Q: The target is a bacterial VRR-NUC domain-containing protein.

Target sequence: MARIPKHMNGGHDQVVKKLAGQLKQDGWQVKADLPNRKQPDPIGKKGRIPDIQATKLGRNKLIEVETPSTVNSHREQASTFRRSAAQKKNASFDLVLADDD

Starting minibinder: DNDVKIESIEIEEDEEFGVIVVDVVLEGGTEYEVIVKLEDGKPVFYFYQVDKGYYVTLTANGVIVKSNPDDLEEFLALAVKIAEIIEALLLQ

Backbone model:
């Protein structure tokens, strides 16, 4: 997998779809919080669902997609995923900015 | 006189995930969340600028950048200074 980009053009769900597709093409098993898709596992005591959860050969990726309008108001969610990934040796968290609709 | 002006530092242990979390607020309101853990006996800092989504990991072996800030050199200098302050506070 190429590095996870800092920004991607498109709205929230469009960016989630693009990232999930790129990861799948790179051989990751991908769960995405999108309609009619296999949902990622809940994380933390509040059961928060990341936008993308991907696994490959024991490595884990969590990806959250935000917009300039939502990134601050959703910081607790991002923090949960960041802490979860930091706890594990072979996990990573990335935040990707999409466009506001 | 280009030193970091820190308004507050709050250190907590997150028992759910077993990590140390440091919330840093600069003068002007910029906020960072720093996660500190030991890897192979050495501190690792997961440094995140909350309002921008910028993310840098500082390790004993170097810097791992996950999201490029607009001014990476200035951001890294800031992250290093904050990490030094955090280490000093944790060793008290």

A: All structures and binding effects here are computed, and only experiments could confirm them.

Q: What does V65E, in the binder's sixth strand, do?

A: It makes the design far more likely to bind, by the model, and becomes the incumbent. V65 made a backbone hydrogen bond to target R3, whereas E65 only grazes target S92. Binder E33 also settles against target S79. A polar side chain may suit this spot better than valine, but these contacts do not explain so large a gain.

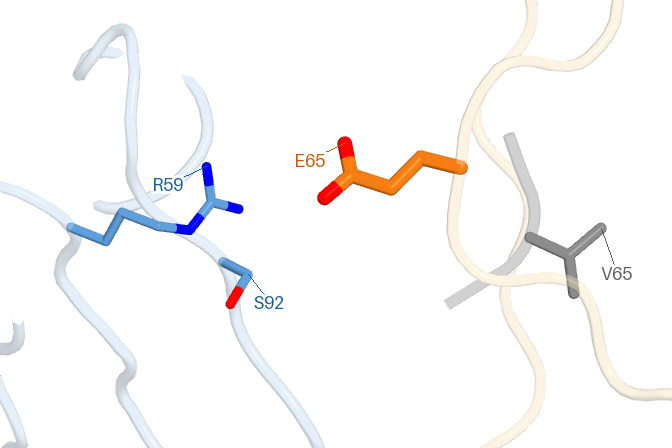
V65E near target R59 and S92, with the old binder overlaid on the new pose, the old side chain gray, the new one orange and target residues blue. Here and below, any dashes link polar atoms that lie close in one sampled model; a bond that most other predictions lack is treated as absent in the text.

Q: What about K37D, in the third strand?

A: This candidate is much less likely to bind, by the model, and is dropped. K37 lay against target A86 and hydrogen-bonded to its backbone, while D37 only brushes A86 and Q87. Binder V19 also loses target R83, and binder E33 its close fit with target S79. A short acid is probably a poor partner for the backbone carbonyls at the end of this target helix.

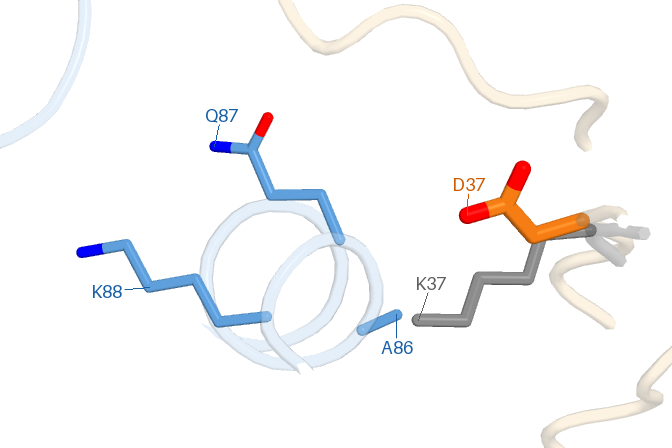
K37D beside target A86, Q87 and K88.

Q: How do K66T and S67Y fare together?

A: The model rates the pair less likely to bind, so the incumbent stays. T66 makes a backbone hydrogen bond to target R3, where K66 had no lasting contact. The loop residue S67 only skimmed R3, whereas Y67 rests on target P5 and K6 and bonds to the K6 backbone. These added contacts leave the decline unexplained, and neither substitution can be singled out.

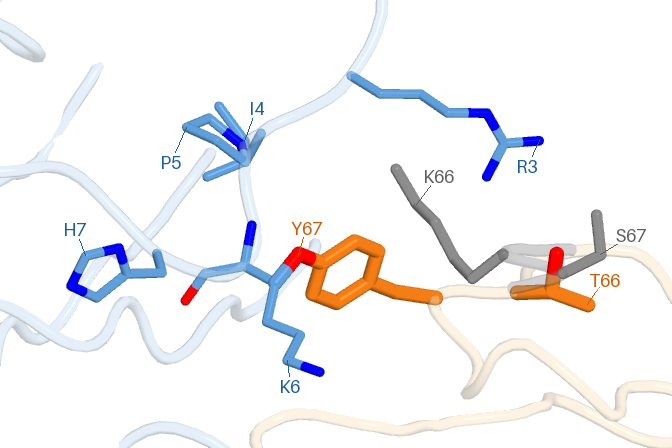
K66T and S67Y near target R3, I4, P5, K6 and H7, with the old binder overlaid on the new pose.

Q: And D14N with I35L?

A: Binding becomes far less likely, by the model, which cannot place this candidate reliably. In the incumbent, which is retained, D14 in the first strand forms a salt bridge with target R83, and I35 in the third sits against target R82 and A86. Asparagine removes the charge and leucine shifts the branching, so either could disturb the hold on this helix.

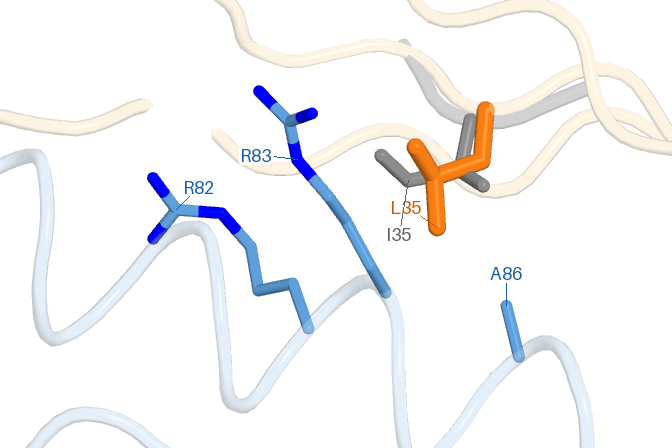
I35L by target R82, R83 and A86, with the candidate overlaid on the earlier design's pose.

Q: What happens with the loop substitution E16R?

A: The candidate is far less likely to bind, by the model, and is discarded. E16 nestles against target G44 and K45 and hydrogen-bonds to the K45 backbone, but with arginine no dependable arrangement emerges. A longer, positive side chain plausibly sits badly beside that lysine.

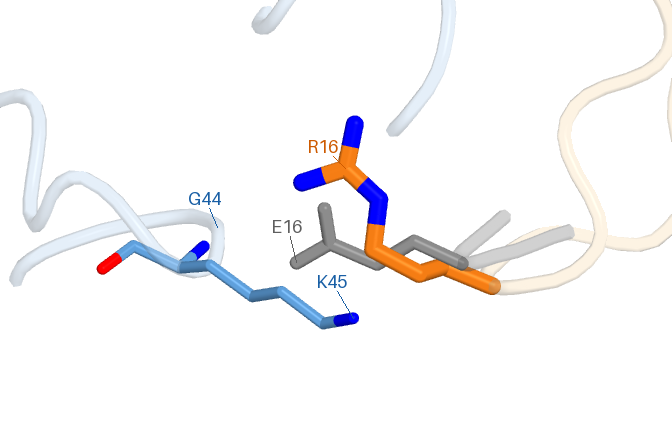
E16R at target G44 and K45, with the candidate superposed on the earlier design's pose.

Q: What does Y46R do in the fourth strand?

A: By the model, the design is now more likely to bind, and it takes over as the incumbent. R46 leans on target A86 as the tyrosine did, while binder K37 gives up its contact and hydrogen bond there. Arginine may suit the nearby backbone carbonyls, though the contacts show no clear reason for the gain.

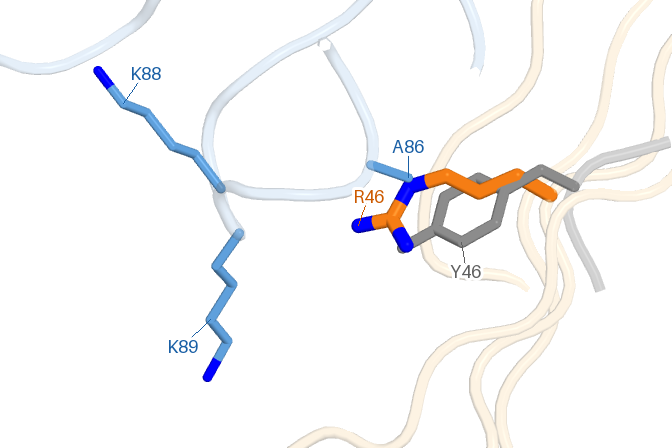
Y46R beside target A86, K88 and K89.

Q: How about G53P, in a loop?

A: It is about as likely to bind, by the model, and is not kept. Glycine hardly reached target K6 and L95, while proline fits against both and L97. Binder E33 gains a salt bridge to target R83, and binder R46 a bond to the target A85 backbone. However, binder I35 loses target R82 and R83, and binder V19 shifts from R83 to A86. Gains and losses may cancel.

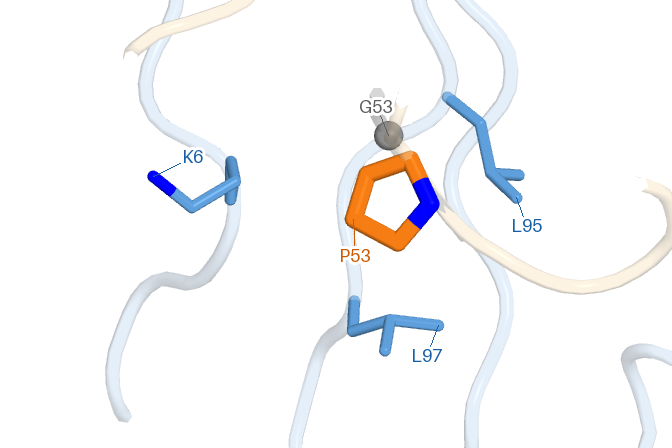
G53P near target K6, L95 and L97.

Q: What comes of V50I?

A: The modelled likelihood of binding holds steady, and valine stays. Either side chain at this loop position rests against target R75, so the extra carbon seems to add little.

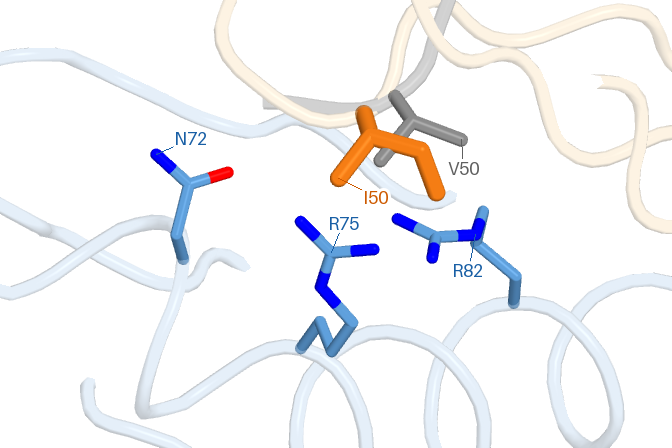
V50I with target N72, R75 and R82.

Q: And K52T, in the same loop?

A: That leaves the design less likely to bind, by the model, and is set aside. K52 lightly touched target L95 and L97, and T52 is similarly marginal at target K6 and L95. Binder D51, however, loses contact with target V71, so the branched threonine may alter how the loop lies.

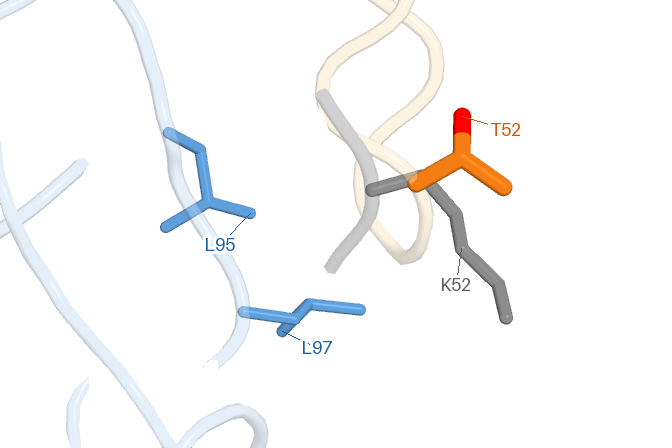
K52T near target L95 and L97.

Q: What is the effect of K66P?

A: The model finds binding neither more nor less likely, so the incumbent stands. In the incumbent, K66 makes a backbone hydrogen bond to target R3, while proline has no persistent contact. Binder R46 meanwhile bonds to the backbone of target A85, K88 and A91. The link to R3 appears dispensable, or is offset.

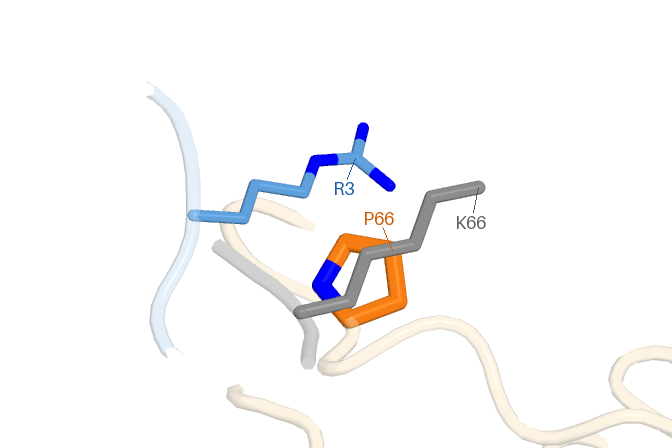
K66P beside target R3.

Q: What about S67Q?

A: The chance of binding is essentially unchanged, by the model, and serine is retained. S67 only skims target R3 and K6, whereas Q67 hydrogen-bonds to the backbone of target I4 and P5 and lies along K6. Binder R46 again reaches the backbone of target A85, K88 and A91. As with tyrosine here, more contact with the target's N-terminal segment brings no predicted benefit.

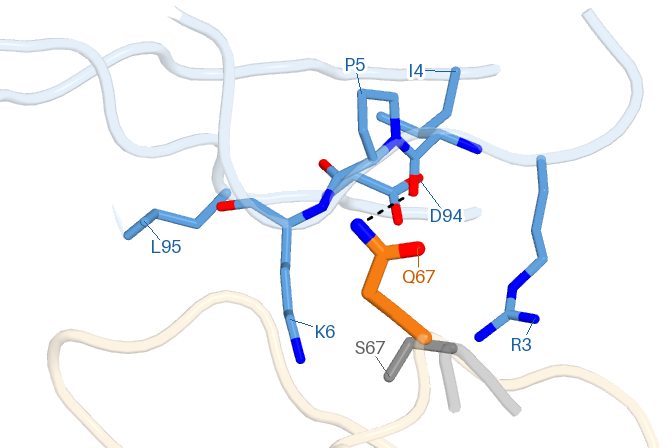
S67Q with target R3, I4, P5, K6, D94 and L95.

Q: How does E16Q do together with V50W?

A: This candidate is much less likely to bind, by the model, and goes no further. Q16 preserves the glutamate's contacts with target G44 and K45, including the hydrogen bond. W50 still meets target R75 and extends to S79. Binder E33 gains a salt bridge to target R83, while binder V19 loses its contact there. The lost charge or the added bulk could be responsible, but the pair cannot be separated.

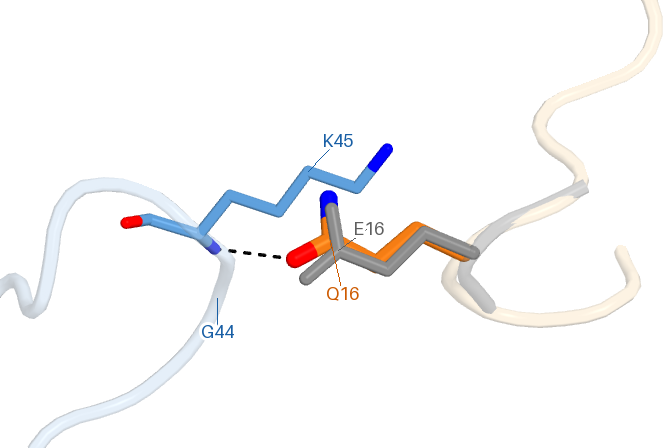
E16Q beside target G44 and K45.

Q: What does E33T do in the third strand?

A: It is roughly as likely to bind as the incumbent, by the model, and is not adopted. E33 hydrogen-bonds to target S79 and forms a salt bridge with target R82, while threonine makes no lasting contact. Binder I35 also loses target R82 and R83, though binder R46 gains bonds to the backbone of target A85, K88 and A91. The salt bridge looks useful on paper but seems not to be essential.

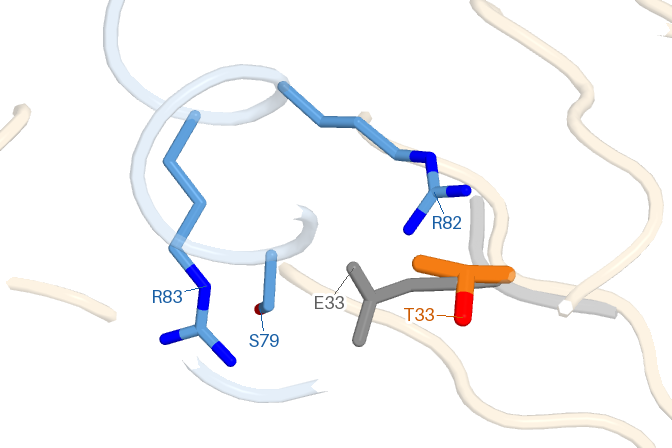
E33T facing target S79, R82 and R83.

Q: And E33R?

A: Here the model judges binding far less likely and finds no trustworthy placement, so glutamate stays. Losing the contacts with target S79 and R82 is probably not the cause, since threonine loses them too. More plausibly, a large positive side chain is repelled or crowded by target R82 and R83.

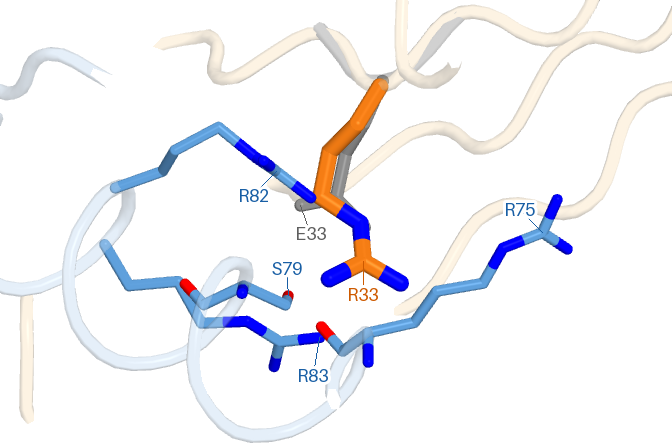
E33R near target R75, S79, R82 and R83, with the candidate overlaid on the earlier design's pose.

Q: What happens with Y54D and I64K together?

A: They make the design more likely to bind, by the model, and both pass into the incumbent. In its loop, D54 keeps the tyrosine's contact with target K6 and adds a salt bridge. In the sixth strand, K64 hydrogen-bonds to the backbone of target K89, where isoleucine had no regular partner. Binder R46 also bonds to the backbone of target K88 and A91, and binder Y55 to target D94. Both new side chains look complementary, but neither can take the credit alone.

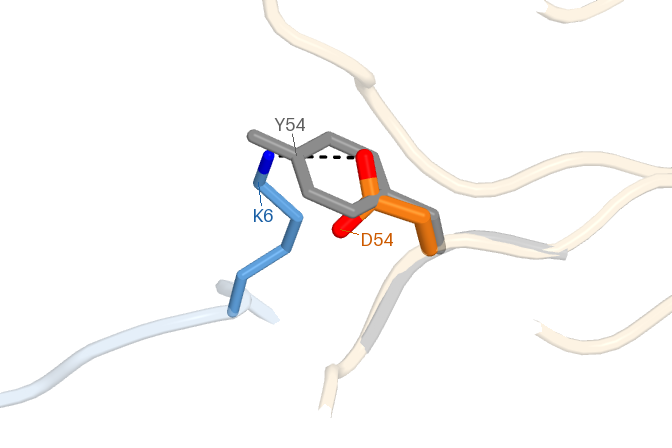
Y54D beside target K6.

Q: How does V50I fare on this incumbent?

A: Binding is again about equally likely, by the model, and valine remains. Isoleucine simply reproduces the contact with target R75.

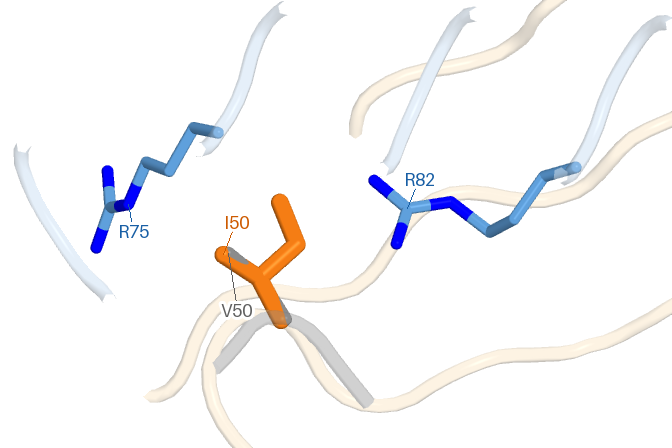
V50I near target R75 and R82.

Q: What about E65Q?

A: The model sees no real change in the likelihood of binding, so glutamate is kept. E65 sits at the fringe of target K61, A91 and S92, while Q65 hydrogen-bonds to the A91 backbone. Binder R46 adds a bond to the target A85 backbone. Since the neutral amide does as well, the earlier gain over valine may reflect polarity or shape more than charge.

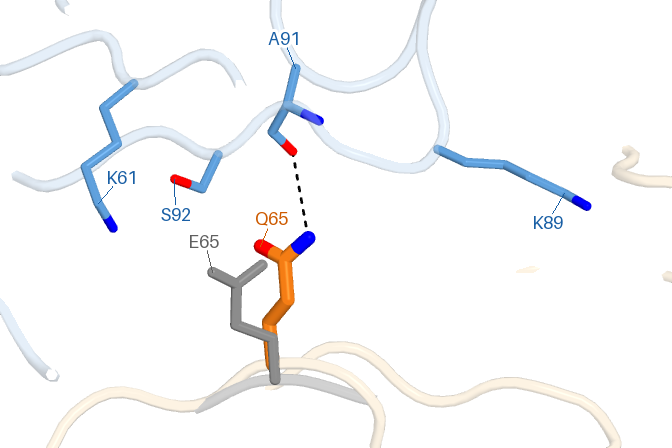
E65Q with target K61, K89, A91 and S92.

Q: Which design comes out best overall?

A: The one carrying Y46R, Y54D, I64K and V65E. By the model, it is far more likely to bind than the start, and its interface is confidently predicted.

Final sequence: DNDVKIESIEIEEDEEFGVIVVDVVLEGGTEYEVIVKLEDGKPVFRFYQVDKGDYVTLTANGVKEKSNPDDLEEFLALAVKIAEIIEALLLQ

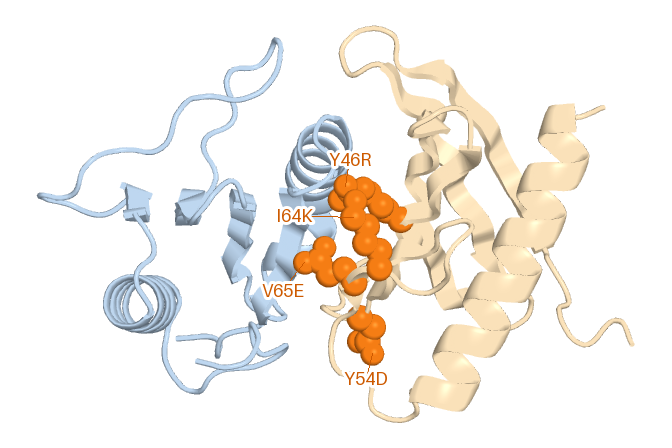
The final complex, with the target pale blue, the binder pale orange and side chains that differ from the start as orange spheres.

Q: What does this target want from a binder?

A: The predictions favor acidic and nonpolar side chains around its arginine-rich helix. Binder E12 and D14 pair with target R83, binder E31 and D51 with target R75, and binder E33 with target R82, though threonine is tolerated at 33. Binder F17, V19, V21, I35 and Y48 supply nonpolar contact along that helix, and valine or isoleucine serves at 50.

Around the edges, they favor binder E16 beside target K45, binder D40 at target K89, and binder D54 and D70 at target K6. Long basic side chains, binder R46 and K64, suit the target backbone just past the helix, and binder position 65 takes glutamate or glutamine.

They argue against arginine at binder positions 16 and 33, aspartate at 37 and threonine at 52, and against the pairs D14N with I35L, E16Q with V50W, and K66T with S67Y. Extra contacts alone, especially with the target's N-terminal segment, do not reliably improve predicted binding.